The target is a DinI family protein.

Target sequence: MRIEISIAKEKISKMPKGSTEALKQEMTRRVSKRYDDVEVIVKSASNDGLSVFRVTDKDEAKAFVQETLQDTWENADDWFVQ

Starting nanobody, numbered sequentially along the chain: QVQLVESGGGLVQPRGSLRLSCAASGFSVRLARMSWYRQAPGKEREMVSTIFSTDGRTNYSDSVKGRFTISRDNAKNTVYLHMNSLKPEDTAVYYCNADSFFNNPWGQGTQVTVSS

Structure prediction before any mutation:
């Protein structure tokens, strides 16, 4: 499974240093509980986005990853120590 | 278009009750951390209550614990604030906010006035 998380440039510029790497690691940790061979890419882009590749159950996998991203995002204090 | 619309504010006597509603469009309240904030005249906006997206756990400010209850109706895409035992100090404009990876909208607010 490959997950690409795009963060809008104006949003990423306001994020704490190291937070994008921490997001990558935490998403990898959480998604790996359910899926094998998880690769997470966090990148700067024009718009926020989420894409999921290399998976057989695409609709189910994307729904799970989207929920996981939201839980991770809204609970940043649980996994990111600045 | 992503939008939040608050309603249910009004004038109420001390120890009275109100229910505020926050109707969302353009996104699902199930996929956002939903919060109520309030701002009294001359004061900074403060958090009142939050409901988390996945497990639905709730947080409250100390000033409203035991009196206010946040709830969510995913089918109606709406969040509520049930306010009981209202005090003059609760007088403020109440705002709904969503915090999601994709969107962070605010509503326009609904006035709550508690007077004798």

Every structure here is computed, and every effect on binding comes from a calculation rather than an experiment.

The first candidate carries S53A and F102S. With the starting nanobody as the reference, the predicted outcome is a large loss, and no reliable complex emerges. In the reference, CDR2's Ser53 hydrogen-bonds to target Glu74, while CDR3's Phe102 rests against target Asp48 and Gly49. Alanine lacks the hydroxyl and serine lacks the ring, so either could be responsible.

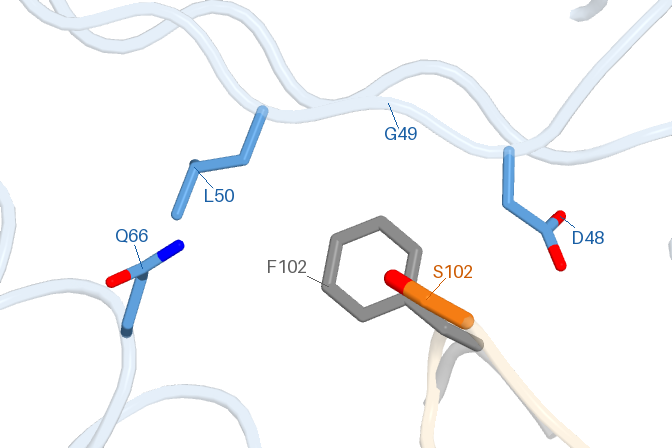
F102S near target Asp48 and Gly49, with the old side chain gray, the new one orange and target residues blue. Each close-up shows one of several predicted models, with close polar atoms joined by dashes; a bond that most other predictions lack is treated as absent in the text.

Next come F101L and F102R, and predicted affinity falls far below the reference. CDR3's Phe101 normally nestles among the target's Ile5, Ile7, Leu69 and Trp73, its backbone hydrogen-bonding to Lys11 and Gln70. Leucine may underfill that hydrophobic patch, though the neighboring ring is gone too. The variant cannot be placed with confidence.

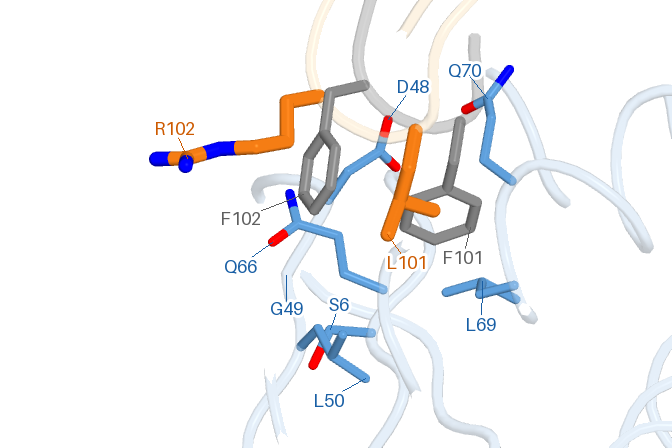
F101L and F102R beside target Asp48, Gly49, Leu69 and Gln70.

For the R33F and F101Q variant, modelled binding weakens sharply, leaving its position uncertain. CDR1's Arg33 lies along target Glu74 and donates a hydrogen bond to its backbone, which a phenylalanine side chain cannot do. Glutamine, meanwhile, offers a polar amide to a greasy patch.

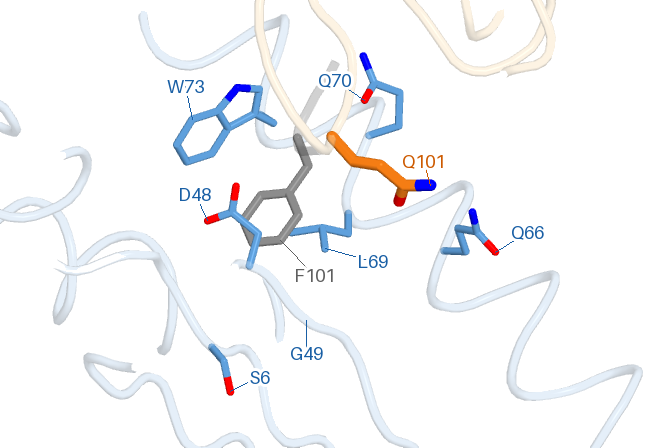
F101Q laid onto the reference pose, near target Leu69, Gln70 and Trp73.

The expected result of L31Y with F101V is a heavy loss. CDR1's Leu31 leans on Glu67 in the target helix, where tyrosine may be too bulky, and valine has much less reach than the binder's Phe101. Without a trustworthy structure, both explanations are inferences.

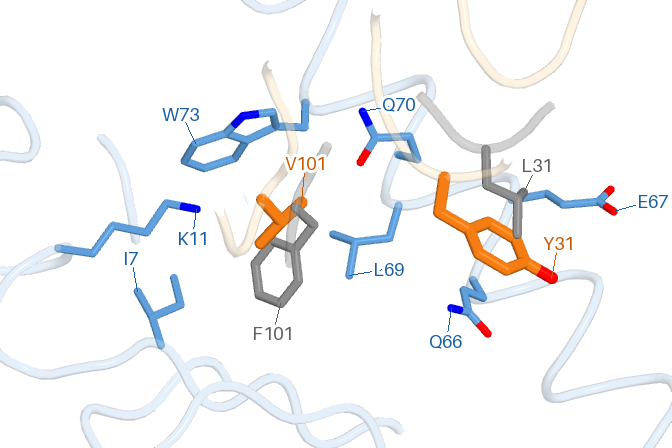
F101V and L31Y with target Ile7, Glu67, Leu69 and Trp73.

With F52R and T54L, both in CDR2, predicted affinity improves on the reference. The binder's Phe52 lay against target Glu74 and Asn75; arginine hydrogen-bonds to Asn75 instead. Leu54 contacts target Glu67, where threonine touched Asp71. Elsewhere, the binder loses the hydrogen bond from Arg57 to Asn75 and the one from Arg33's backbone to Glu74, so contacts alone hardly explain the gain, though positive charge may suit this acidic surface. This candidate becomes the reference.

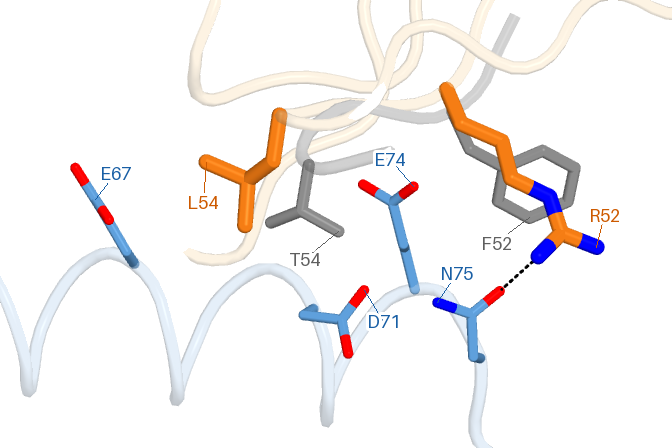
T54L and F52R facing target Glu67, Asp71, Glu74 and Asn75.

For L31S with R33N, computed binding drops steeply, and no convincing arrangement is found. In the new reference, the binder's Leu31 covers target Gln66 and Glu67, and Arg33 still bonds to the backbone of Glu74. Both replacements are shorter and may not reach the helix.

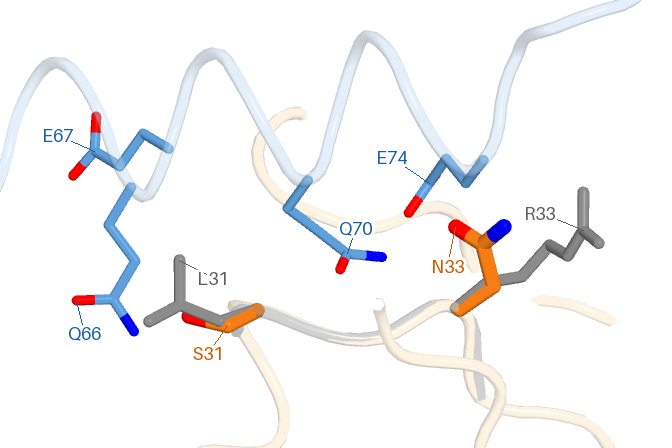
L31S and R33N overlaid on the reference pose, by target Gln66, Glu67 and Glu74.

The predicted outcome for L31V and R33K is a loss. The binder's Val31 meets target Gln70 in place of Gln66 and Glu67, while Lys33 only grazes Gln70 and Glu74, without arginine's hydrogen bond. Lysine keeps the charge, which hints that arginine's length and shape matter, although valine may share the blame.

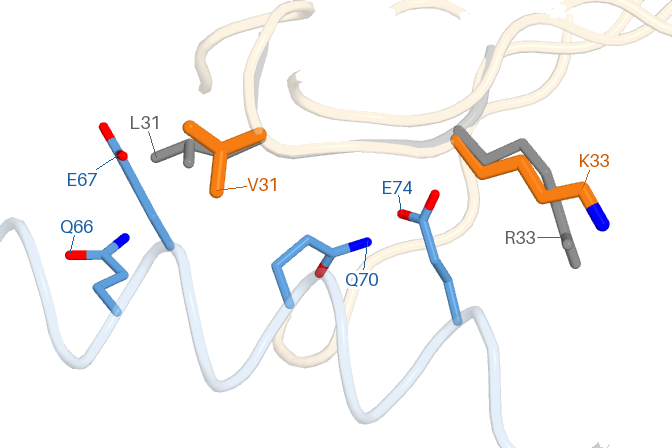
L31V and R33K alongside target Gln66, Glu67, Gln70 and Glu74.

D99Q and F101L leave expected affinity greatly diminished, with no dependable model of the complex. CDR3's Asp99 bonds to target Gln70 through its backbone, which glutamine could in principle preserve. Suspicion therefore leans toward the loss of Phe101, whose contacts in this reference also include target Asp48.

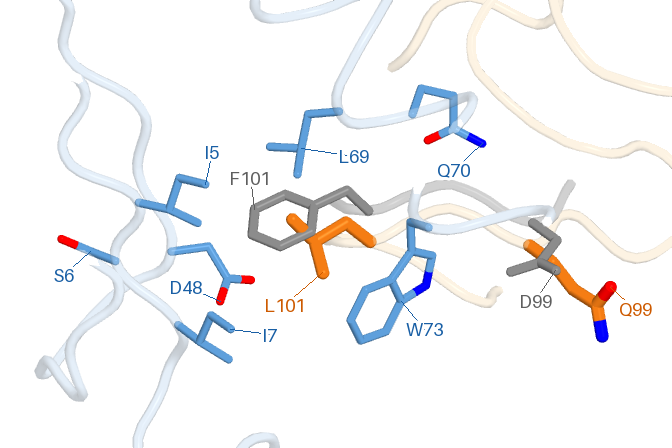
F101L and D99Q near target Ile5, Ile7, Leu69, Gln70 and Trp73.

In the A32G and S100G candidate, predicted binding shrinks dramatically and the binder's placement becomes unclear. CDR1's Ala32 only brushes target Gln70 and Glu74, and CDR3's Ser100 only brushes Gln70 and Trp73. Such light contacts do not explain the result, but glycines may loosen the loops that position their neighbors.

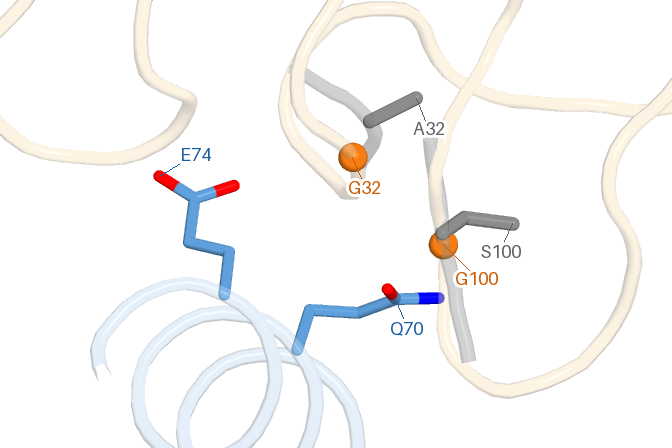
S100G and A32G next to target Gln70 and Glu74.

R33H with R52Y is modelled as a major loss against the reference. The binder gives up the arginines that bond to the target's Glu74 backbone and Asn75. Rings are less adaptable in reach, and these carry little or no positive charge, which may be why no clear binding mode appears.

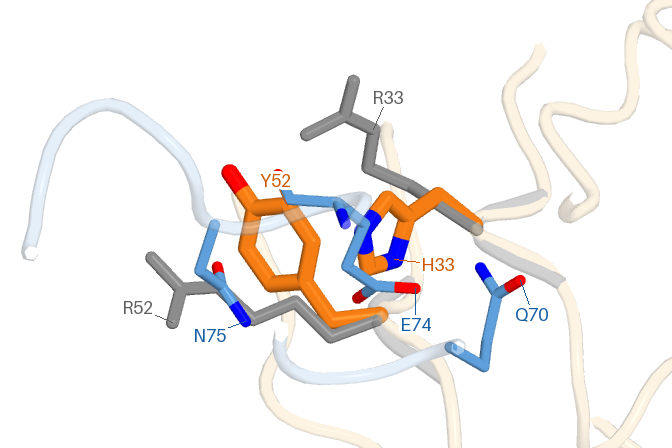
R33H and R52Y superimposed on the reference pose, near target Glu74 and Asn75.

After R52G and F101M, computed affinity is much reduced and the geometry unreliable. Glycine removes the binder side chain that bonds to target Asn75. Methionine is hydrophobic, but its flexible chain may be a poor substitute for a flat ring against target Leu69 and Trp73.

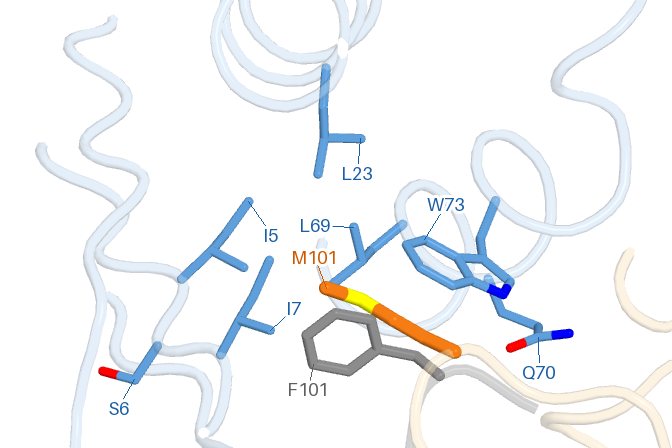
F101M among target Ile5, Ile7, Leu69 and Trp73.

For S100Y and F102K, the predicted strength of binding plunges, and the model settles on no credible fit. Tyrosine adds bulk where the binder's Ser100 skims the helix. Lysine might seem a good partner for target Asp48, but any attraction fails to rescue this pair, which also sacrifices the ring lying against Asp48 and Gly49.

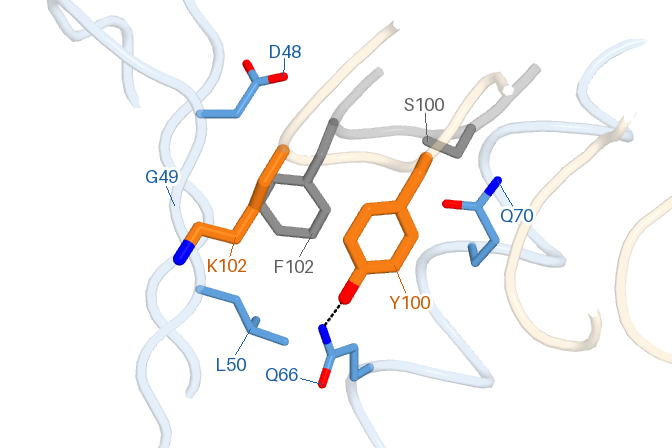
F102K and S100Y with target Asp48, Gly49 and Gln70.

The calculated outcome for L31A and R52S is a severe loss. Both mutations trim the binder, plausibly withdrawing leucine from target Gln66 and Glu67 and arginine from Asn75. The resulting structure is too uncertain to show which matters more.

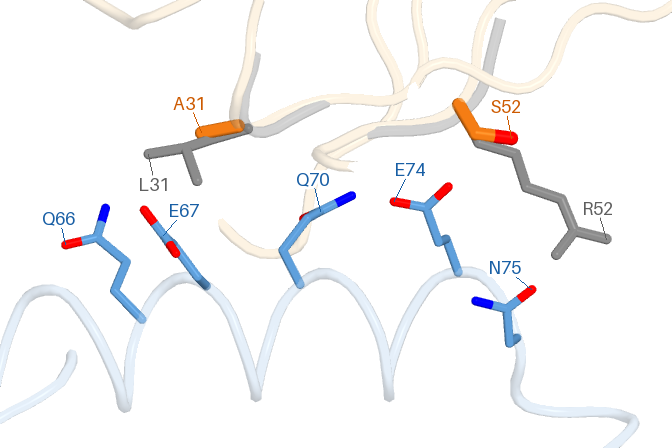
L31A and R52S opposite target Gln66, Glu67 and Asn75.

With S53I and F101Y, predicted affinity ends up far beneath the reference, without a well-defined complex. Isoleucine cannot supply the binder's Ser53 hydroxyl to target Glu74. Tyrosine keeps the ring at binder position 101 but may push a polar group into the hydrophobic patch; this pair cannot tell us whether it would be tolerated alone.

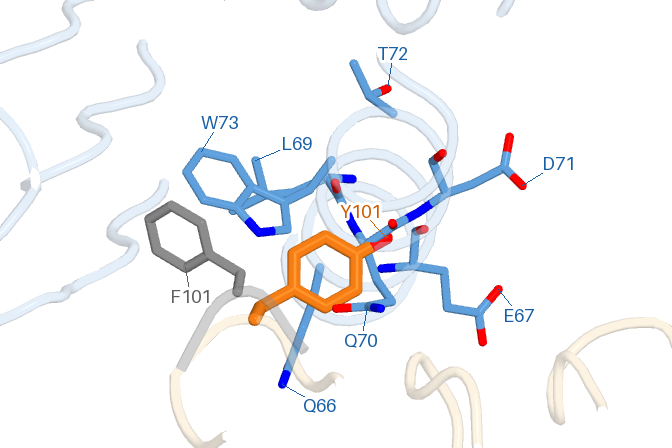
F101Y placed on the reference pose, beside target Leu69, Gln70 and Trp73.

For the A32I and D99A variant, expected binding weakens greatly and the docking is doubtful. Isoleucine may crowd the spot where the binder's Ala32 approaches target Gln70 and Glu74. Alanine retains the backbone that Asp99 uses to bond to Gln70, so the contacts suggest no obvious cost there.

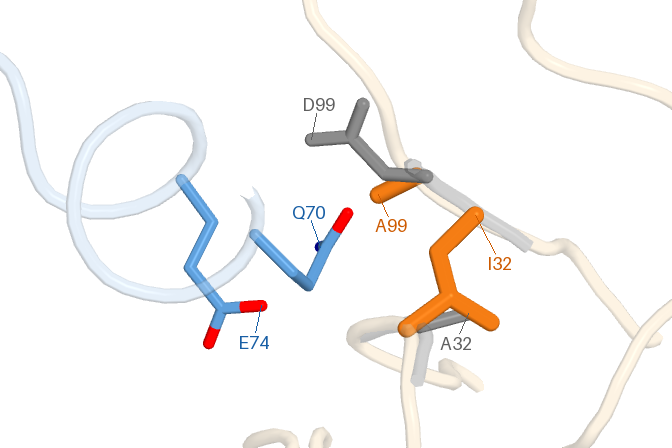
D99A and A32I set onto the reference pose, near target Gln70 and Glu74.

The predicted outcome for L54T and D99Y is a gain. Restoring the binder's Thr54 trades leucine's contact with target Glu67 for packing and a hydrogen bond at Asp71. Tyr99 keeps the backbone bond to target Gln70 and adds contact with Trp73 and Glu74. Replacing a negative charge with a ring plausibly suits this acidic helix, though either mutation could drive the gain. Both pass into the new reference.

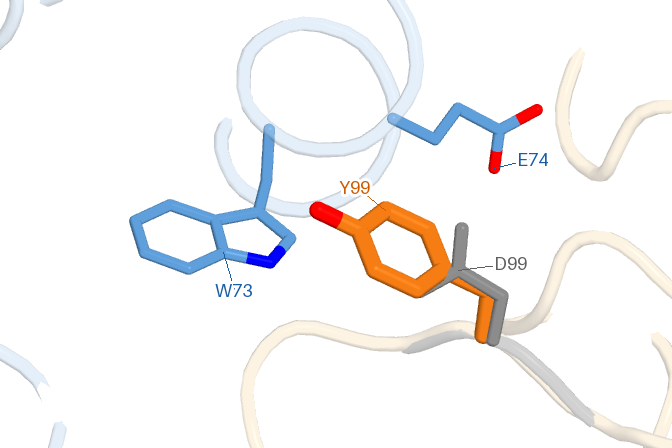
D99Y against target Trp73 and Glu74.

T54R and F102Y raise modelled affinity above that reference. The binder's Arg54 gives up threonine's hydrogen bond to target Asp71 but stretches across Glu67, Thr68 and Asp71, bonding to Thr68. Tyr102 stays against target Asp48 while losing Gly49. Arginine's broader reach along the acidic helix is the likelier explanation, although it is not tested alone. This candidate takes over as the reference.

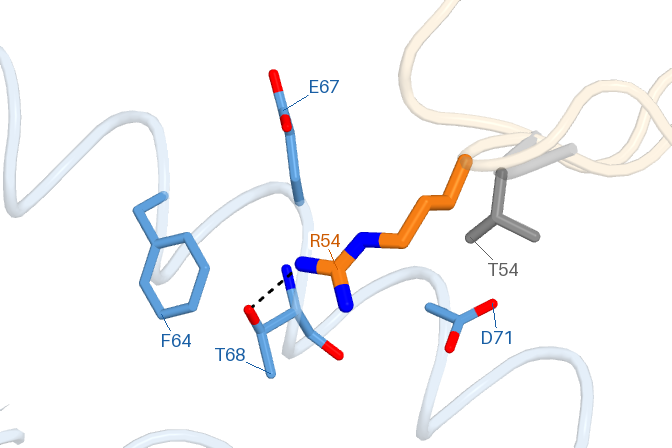
T54R with target Phe64, Glu67, Thr68 and Asp71.

For R33N with Y99I, predicted binding collapses, and no secure placement remains. In the reference, the binder's Arg33 again has its original hydrogen bonds and packing with target Glu74, while Tyr99 lies against Trp73 and Glu74. Shorter side chains probably leave this end of the helix poorly covered.

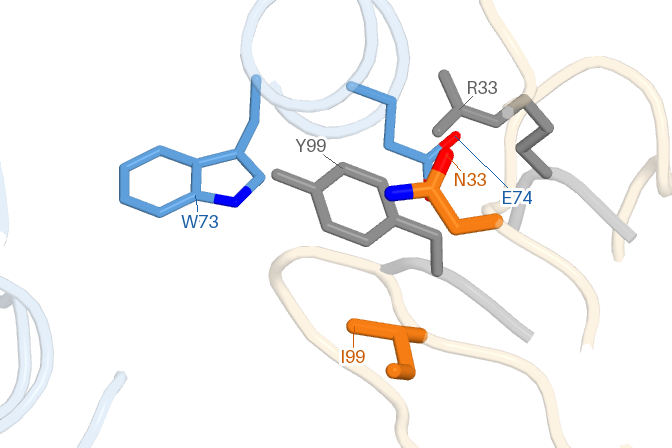
Y99I and R33N near target Trp73 and Glu74.

The best design overall is the candidate from the T54R and F102Y step, which differs from the start by F52R, T54R, D99Y and F102Y. Its interface is modelled with confidence, and it is predicted to bind far better than the starting nanobody.

Final sequence: QVQLVESGGGLVQPRGSLRLSCAASGFSVRLARMSWYRQAPGKEREMVSTIRSRDGRTNYSDSVKGRFTISRDNAKNTVYLHMNSLKPEDTAVYYCNAYSFYNNPWGQGTQVTVSS

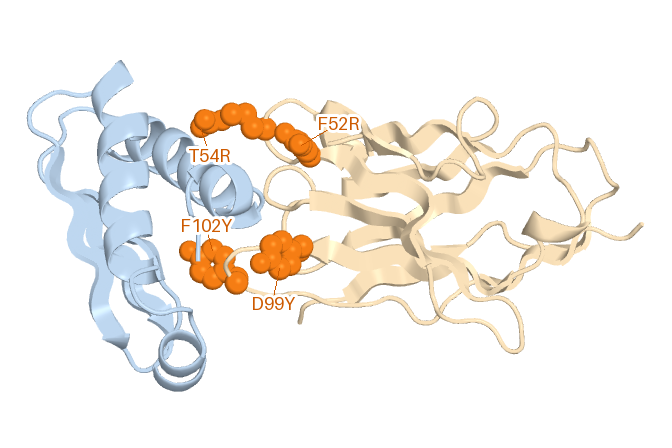
The final complex, with the target pale blue, the binder pale orange and side chains that differ from the start shown as orange spheres.

The predictions favor a binder that fills the target's hydrophobic patch and follows its acidic helix. In CDR3, keep Phe101 against target Ile5, Ile7, Leu69 and Trp73, with a ring at position 102 beside Asp48. Tyrosine at binder position 99 extends the contact over Trp73 and Glu74, and the backbone of Ser100 bonds to Trp73 in the final model.

Along the helix, the models favor long, positive side chains and well-placed hydrogen bonds. The binder's Arg30 forms a salt bridge with target Glu67, with Leu31 packed alongside. Arg54 spans target Glu67, Thr68 and Asp71, while Arg33 and Ser53 hold Glu74. The binder's Arg52 is carried along but has no clear contact in the final model, so its role is less certain.

Candidates fare poorly in the predictions when they replace the binder's Phe101, Arg33, Leu31 or Ser53, remove the ring at position 102, or resize Ala32 and Ser100. Because every mutation comes with a partner, these are patterns to steer by, and none establishes the effect of a single residue.